# Nanobody substitutions against a LytTR family regulator

The target was a LytTR family transcriptional regulator from Paenibacillus piri, possibly a single domain of it.

Target sequence: MIILKLRVYNIPTISVSTNELVSINLNDIERFEKEGRYTIASIGDDRFKFHFFDLETIESLFLDEGLWLTDRSNVVNLHKVVQYDKKYGNLYFADSTRPASVAKINFKLVEQELTKIGLAKVI

Starting nanobody, numbered sequentially: EVQLVESGGGLVQPGGSLRLSCAASGFPFIFFSMSWVRQAPGKGLEWVSYITSSGSIINYADSVKGRFTISRDNSKNTLYLQMNSLRAEDTASYYCARPLYGPRNFDVWGQGTLVTVSS

Backbone model:
């Protein structure tokens, strides 16, 4: 039986800045966020509308790829996190100045996974 | 120890081509976006080009668009800059740089490689 888990390295989006269709690679995305009716993928300062799934569906499809719903407002690509402040639940990225939040119930699980990945500094 | 080492610079005539390389070590290169930055003699730093970790998003400064091509080979931990149709104003030291905490905040730089475009 074919498993319909989406193993997509490239996803179709619409660039917020240009309003053009852009195929972006899942591994480049730092986070997905809900903004009004839209799900927004971020690569640094670049923002892309993604219309196909809500945040919970994105997590269920890509959990094993390291895309975690760290709180209700964002799915974070844990492979893009370079620093985690575990006391306040803030995740920092190489290409962004703006941190992503972690709900308190997830603090320990996020720390465990980032330690397993071995990229981020946990402070 | 995190290192970036540029190579491939040299003297070239106007209209010529060069290919710069940047060897990365000491960090997981495949998870980082990378930039080329240059500094002409007596001038400030000028950002040249940016490539995401997978290569799916690429940006160029207007001054080099259409003439320069950034690329990367993640299996070799290497960043490239193919420079075509070189002009005298492209004369500069070229650096590869790794962003941290913002796309224009670079925490690791190479030593640079000098490109001289002269008749």
């Amino acid at each position: 039986m074919i498993i319909l888990k989406l193993r997509v390295y490239n996803i179709p989006t619409i660039s917020v800045s240009t309003n053009e269709l852009v195929s972006i690679n899942l591994n480049d995305i730092e986070r997905f966020e809900k903004e009004g009716r839209y799900t927004i993928a971020s690569i640094g300062d670049d923002r892309f509308k993604f219309h196909f799934f809500d945040l919970e569906t994105i997590e269920s499809l890509f959990l094993d790829e390291g895309l975690w719903l760290t709180d209700r407002s964002n799915v974070v690509n844990l492979h893009k996190v370079v620093q985690y402040d575990k006391k306040y639940g803030n995740l920092y990225f190489a290409d962004s100045t703006r941190p992503a939040s972690v709900a308190k119930i997830n603090f320990k699980l996020v720390e465990q996974e980032l330690t397993k990945i071995g990229l981020a500094k946990v402070i | 120890e995190v290192q970036l080492v540029e190579s491939g610079g040299g003297l070239v005539q106007p209209g010529g081509s060069l290919r710069l390389s940047c060897a990365a070590s000491g960090f997981p290169f495949i998870f980082f976006s990378m930039s080329w930055v240059r500094q002409a003699p007596g001038k400030g730093l000028e950002w040249v080009s940016y490539i995401t970790s997978s290569g799916s998003i690429i940006n160029y400064a207007d001054s080099v668009k259409g003439r320069f091509t950034i690329s990367r080979d993640n299996s070799k931990n290497t960043l490239y800059l193919q420079m075509n149709s070189l002009r005298a104003e492209d004369t500069a030291s070229y650096y590869c740089a790794r962003p941290l905490y913002g796309p224009r905040n670079f925490d690791v730089w190479g030593q640079g490689t000098l490109v001289t475009v002269s008749s």

All structures and binding effects here were computed rather than measured.

## 1. F31L/T52V

Binder Phe31 lay against target His79 and Leu119, with a backbone hydrogen bond to Lys80, while binder Thr52 hydrogen-bonded to target Asp28. With F31L/T52V, the binder was predicted to hold the target less firmly, so the starting design remained the reference.

Both new residues still touched the target, but their hydrogen bonds were gone, as was one from binder Ser56 to target Asn25. Nonpolar contact probably could not replace them.

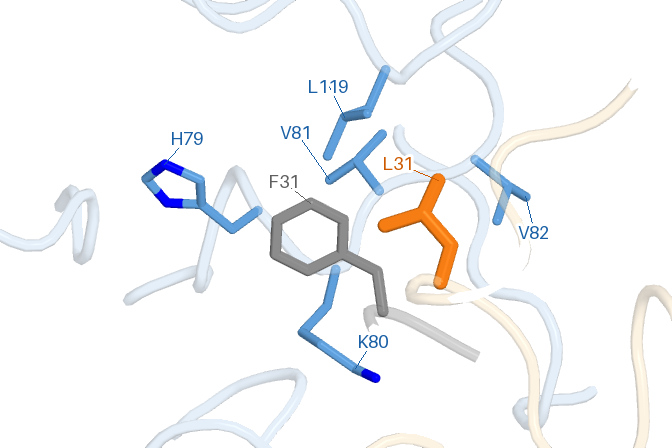
F31L near target His79, Lys80 and Leu119, with the old side chain gray, the new one orange and target residues blue. The close-ups each come from a single predicted structure, whose polar contacts are dashed; the text counts only contacts that most of the models share.

## 2. F31N/Y50D/S54D

Alongside Phe31, this variant changed binder Tyr50, which grazed target Ile43 and Asp95, and binder Ser54, which hydrogen-bonded to target Asp28. The prediction was a much worse binder.

No reliable pose emerged. Two added carboxylates near the target's aspartates may have been repelled.

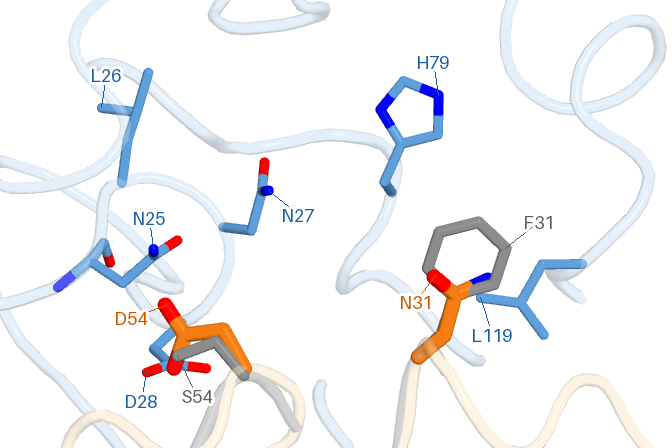
F31N/S54D overlaid on the reference pose, near target Asp28, His79 and Leu119.

## 3. T52S/P99T

Binder Thr52 bonded to target Asp28, while binder Pro99 only brushed target Ala94 and Asp95. Scoring T52S/P99T suggested poorer binding.

Ser52 kept its bond, and binder Thr99 and Tyr50 gained bonds to target Asp95, so the contacts did not explain the decline. Losing proline may have loosened CDR3.

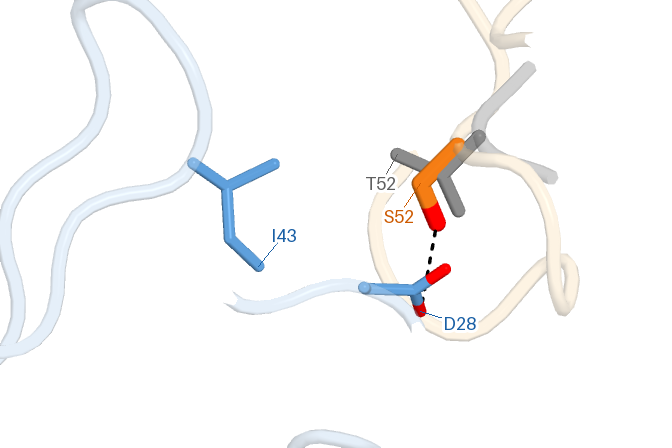
T52S beside target Asp28 and Ile43.

## 4. P28L/S53D

Binder Pro28 rested on target Leu119, and binder Ser53 hydrogen-bonded to target Asp28 and Lys80. With P28L/S53D, the modelled grip was weaker.

Leu28 kept the same partner. Asp53 formed a salt bridge with target Lys80 but sat close to Asp28 and Asp95, whose repulsion plausibly outweighed it.

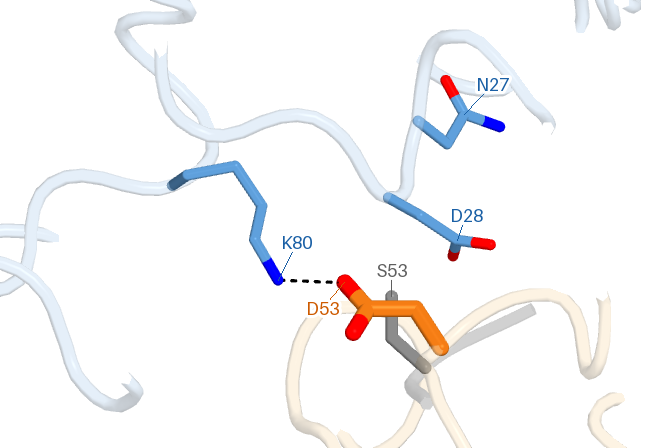
S53D beside target Asn27, Asp28 and Lys80.

## 5. F31R/P103R

In CDR1, Phe31 touched target His79 and Leu119; in CDR3, Pro103 touched target Asp45 and Asp95. The pair came out as probably a better binder and became the reference.

Arg31 kept the old contacts and added a hydrogen bond to target His79. Arg103 made a salt bridge with target Asp46 and bonded to the Ile43 and Asp95 backbones. Binder Tyr50 also engaged target Asp95. Positive charge likely suited this acidic patch, though neither arginine was tested alone.

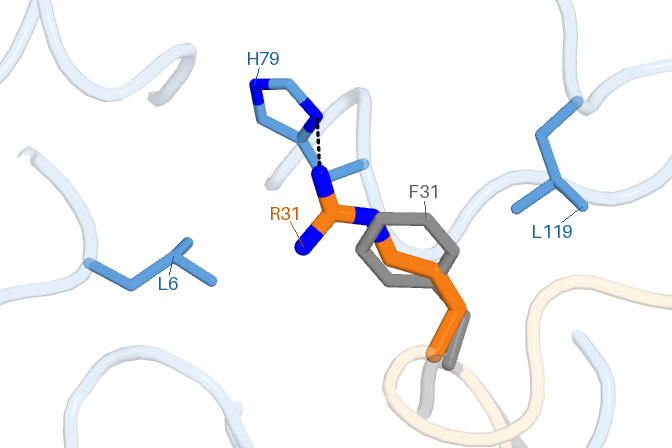
F31R beside target His79 and Leu119.

## 6. I57V/G102D

Binder Ile57 nestled against target Ile24 and Phe48, and binder Gly102 made backbone bonds with target Ala94 and Ser96. Scoring I57V/G102D suggested far poorer binding.

The shorter Val57 hardly reached the target. Asp102 touched target Thr97 but lost the Ser96 bond, and binder Phe32 came off target Val82 and Ala94. A side chain at 102 may have disturbed the loop's close fit.

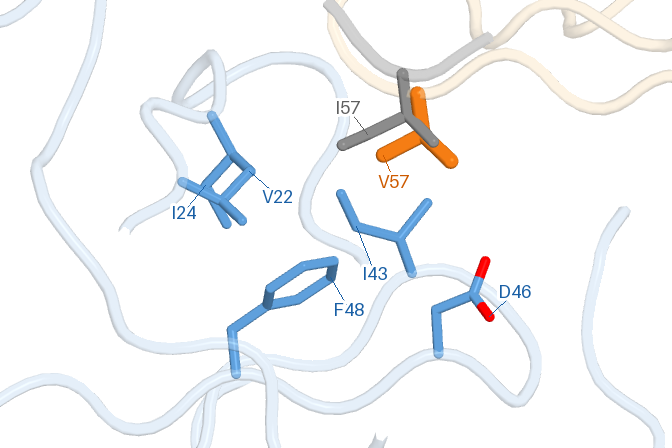
I57V among target Ile24, Ile43 and Phe48.

## 7. G55E/L100I/Y101F

Binder Gly55 skimmed target Asp28, and binder Leu100 contacted target Val82 and Ala94. Binder Tyr101 lay against target Val82, Gln83 and Tyr92, hydrogen-bonding to Gln83. With G55E/L100I/Y101F, the binder was predicted to hold more firmly, and all three were carried forward.

Glu55 bonded through its backbone to target Asp28, and binder Ile30, Arg31 and Ser54 gained bonds to target Asn27. Ile100 lost its hold on target Ala94, and Phe101 kept the ring contacts without the Gln83 bond. The gain may therefore have arisen around CDR1 and CDR2.

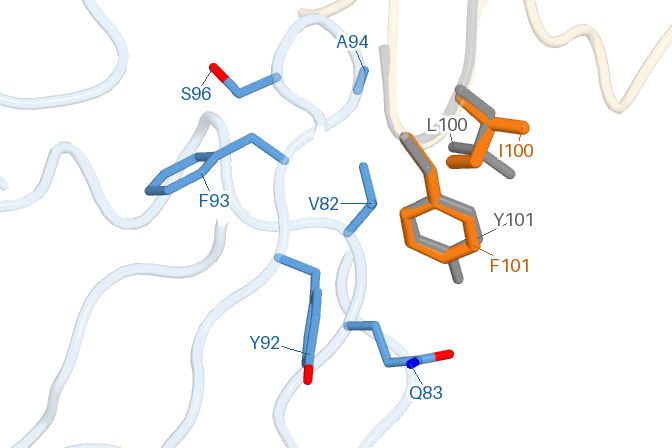
L100I/Y101F near target Val82, Gln83 and Tyr92.

## 8. S33R/T52D/R103Q

Binder Ser33, Thr52 and Arg103 bonded to target Asp95, Asp28 and Asp46, respectively. This combination was rated as probably a much worse binder.

It could not be placed with confidence. Likely liabilities included an acid facing target Asp28 and removal of the charge that paired with Asp46.

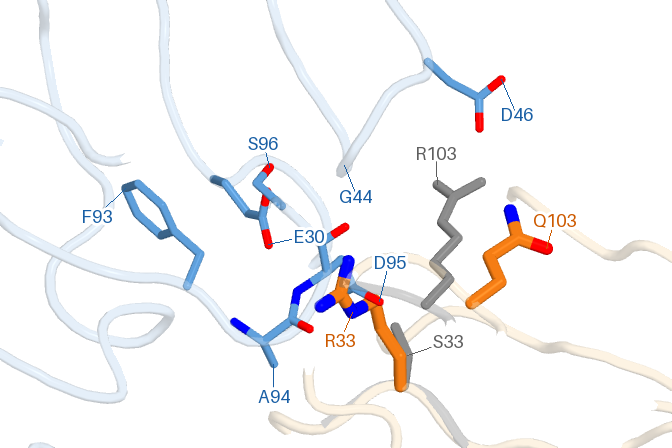
S33R/R103Q overlaid on the reference pose, near target Asp46 and Asp95.

## 9. R31K/G102R

Binder Arg31 hydrogen-bonded to target Asn27 and His79, while binder Gly102 paired with the target backbone at Ala94 and Ser96. Scoring R31K/G102R suggested much weaker binding.

The pose was too uncertain to read contacts from. Arginine may have been too bulky for the glycine's place, although the lysine could also have contributed.

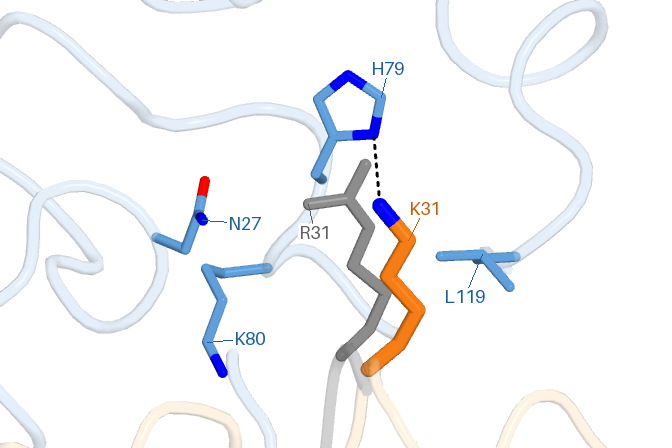
R31K near target Asn27, His79 and Lys80.

## 10. S33Q/S53A/S56D

These binder serines all made hydrogen bonds: Ser33 to target Asp95, Ser53 to target Asp28 and Lys80, and Ser56 to target Asn25 and Asp28. With S33Q/S53A/S56D, the expected hold was far weaker.

No dependable complex resulted. Asp56 would replace a donor to target Asp28 with a like charge, a plausible but unisolated cause.

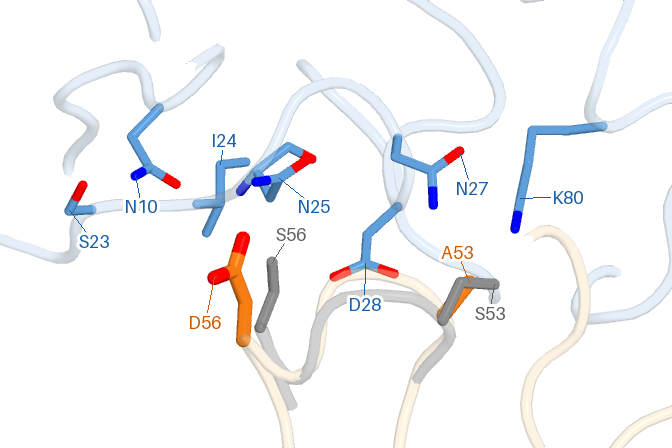
S53A/S56D overlaid on the reference pose, near target Asn25, Asp28 and Lys80.

## 11. I100L/F101Y

Binder Ile100 touched target Val82, and binder Phe101 covered target Val82, Gln83 and Tyr92. Restoring both starting residues gave what was predicted to be a worse binder.

The bonds to target Ala94 and Gln83 returned, but binder Ile30 and Arg31 lost theirs to target Asn27. Local gains in CDR3 apparently came at a cost in CDR1.

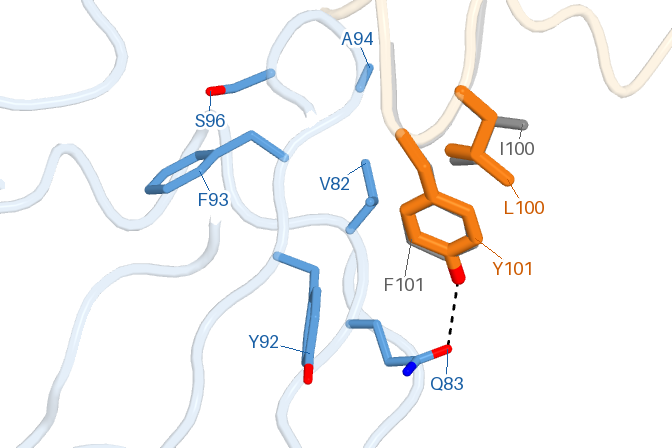
I100L/F101Y near target Val82, Gln83 and Ala94.

## 12. R31K/S56G/F101Q

Binder Arg31 bridged target Asn27 and His79, binder Ser56 bonded to target Asn25 and Asp28, and Phe101 supplied the CDR3 ring contacts. Scoring R31K/S56G/F101Q suggested a large loss of binding.

Lys31 missed target Asn27, Gly56 scarcely met target Asp28, and Gln101 lost contact with target Val82 and Gln83. Weakening all three loops together probably explained the drop.

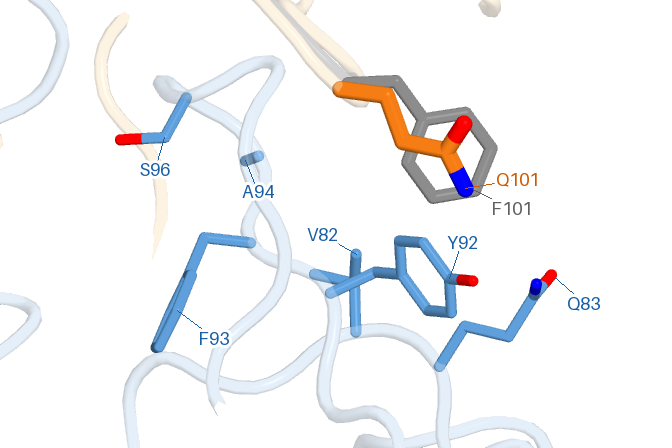
F101Q near target Val82, Gln83 and Tyr92.

## 13. S53H/F101G

Binder Ser53 bonded to target Asp28 and Lys80, and binder Phe101 sat on the target's Val82 and Tyr92 patch. With S53H/F101G, the binder was computed to hold far less firmly.

No trustworthy pose was found. Glycine removed the ring entirely, and histidine may have crowded CDR2.

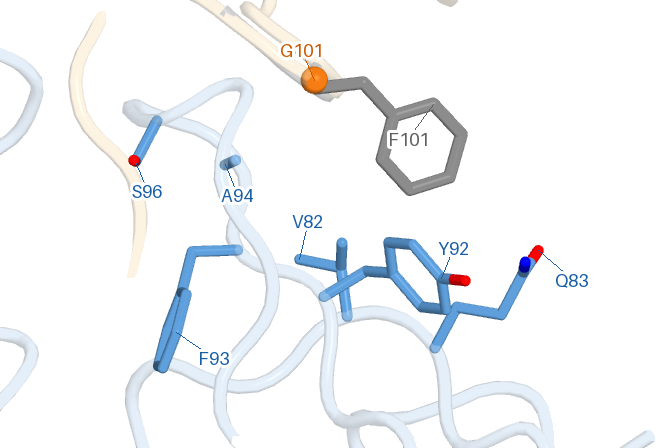
F101G near target Val82 and Tyr92.

## 14. P99I/F101Y

Binder Pro99 made only glancing contact with target Ala94 and Asp95, while binder Phe101 lay against target Val82, Gln83 and Tyr92. The computed verdict was a much worse binder.

Ile99 remained marginal and Tyr101 bonded to target Gln83, but binder Gly102 and Arg31 lost their respective bonds to target Ser96 and Asn27. As in variant 3, proline may have mattered for loop shape.

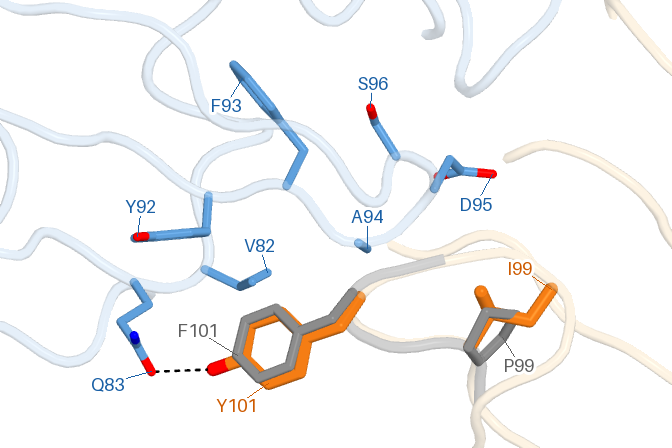
P99I/F101Y near target Gln83, Ala94 and Asp95.

## 15. G102T/R103G

Binder Gly102 followed the target backbone at Ala94 and Ser96, and binder Arg103 paired with target Asp46. Scoring G102T/R103G suggested far poorer binding.

Its placement was unresolved. A branched residue at 102 and loss of the charge at 103 could each have hurt.

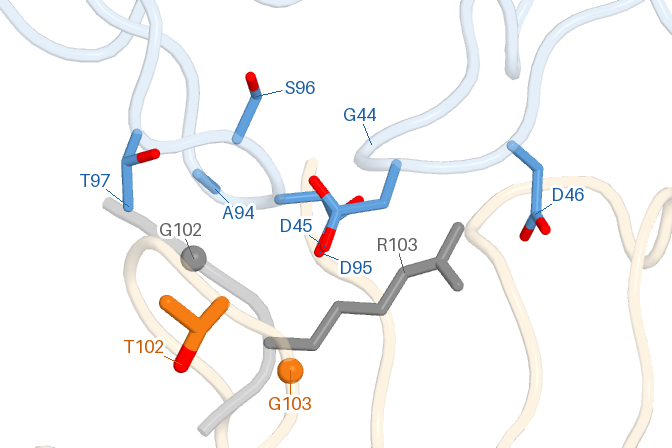
G102T/R103G near target Asp46, Ala94 and Ser96.

## 16. S53A/F101Y

The hydroxyl of binder Ser53 bonded to target Lys80, while binder Phe101 touched target Gln83 without bonding to it. With S53A/F101Y, the binder was predicted to hold more firmly, and this became the reference.

Ala53 gave up the Lys80 bond but kept its backbone bond to target Asp28. Tyr101 bonded to target Gln83, and binder Ile100 gained a backbone bond with target Ala94. Unlike in variants 11 and 14, the bonds to target Asn27 all survived. Both substitutions had appeared in losing variants, so their value probably depended on the accompanying residues.

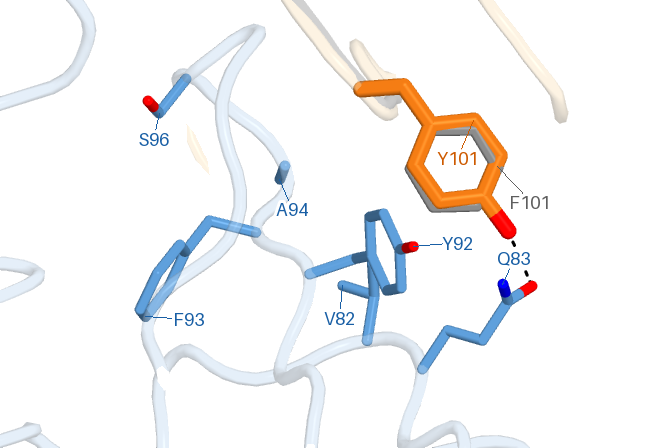
F101Y beside target Val82, Gln83 and Tyr92.

## 17. S33N/I100G

Binder Ser33 bonded to target Asp95, and binder Ile100 contacted target Val82 and Ala94. The prediction was a far worse binder.

Asn33 lost that bond. Gly100 bonded to the target's Asp95 backbone but left Val82, as did binder Phe32. New contacts elsewhere apparently could not offset the thinner hydrophobic cluster and the missing serine bond.

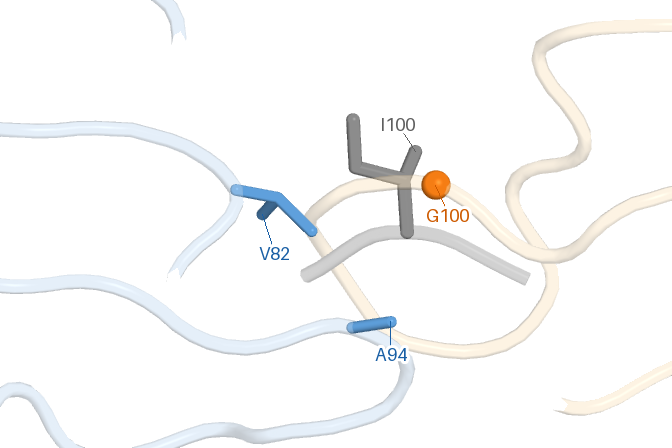
I100G beside target Val82 and Ala94.

## The best design and what the target wants

Variant 16 was the best overall, with predicted binding far better than the start. It carried F31R/S53A/G55E/L100I/P103R, position 101 having returned to tyrosine.

Final sequence: EVQLVESGGGLVQPGGSLRLSCAASGFPFIRFSMSWVRQAPGKGLEWVSYITASESIINYADSVKGRFTISRDNSKNTLYLQMNSLRAEDTASYYCARPIYGRRNFDVWGQGTLVTVSS

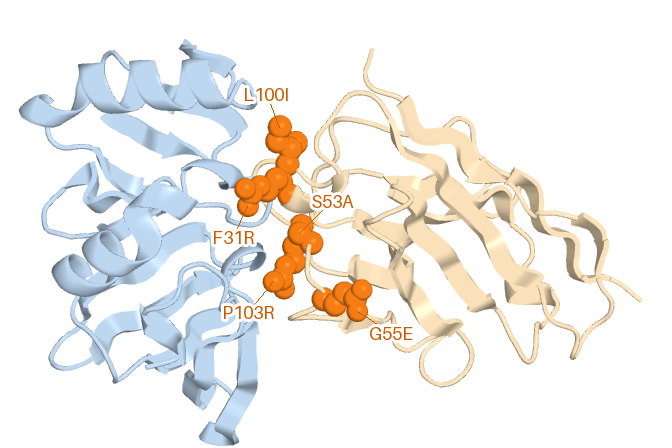
The final complex, with the target pale blue, the binder pale orange and side chains differing from the start as orange spheres.

In the binder's CDR3, the predictions favored Pro99, isoleucine at 100, an aromatic ring at 101 and Gly102. This stretch covered target Val82 and Tyr92 and paired with the backbone around Ala94. Arginine was favored at binder position 103, facing target Asp46, and at 31, bridging target Asn27 and His79. Binder Phe32 and Ile57 supplied further hydrophobic contact.

The target's aspartates appeared to prefer small hydroxyl donors: binder Ser33 for Asp95, and binder Thr52 and Ser56 for Asp28. Alanine sufficed at 53.

The predictions disfavored variants with aspartate at binder positions 50, 52, 53, 54 or 56, although glutamate was accommodated at 55. They also disfavored enlarging 33 or 102, replacing Pro99, and stripping the side chains from 100 or 101. Every variant combined substitutions, so these preferences for single positions remain inferences.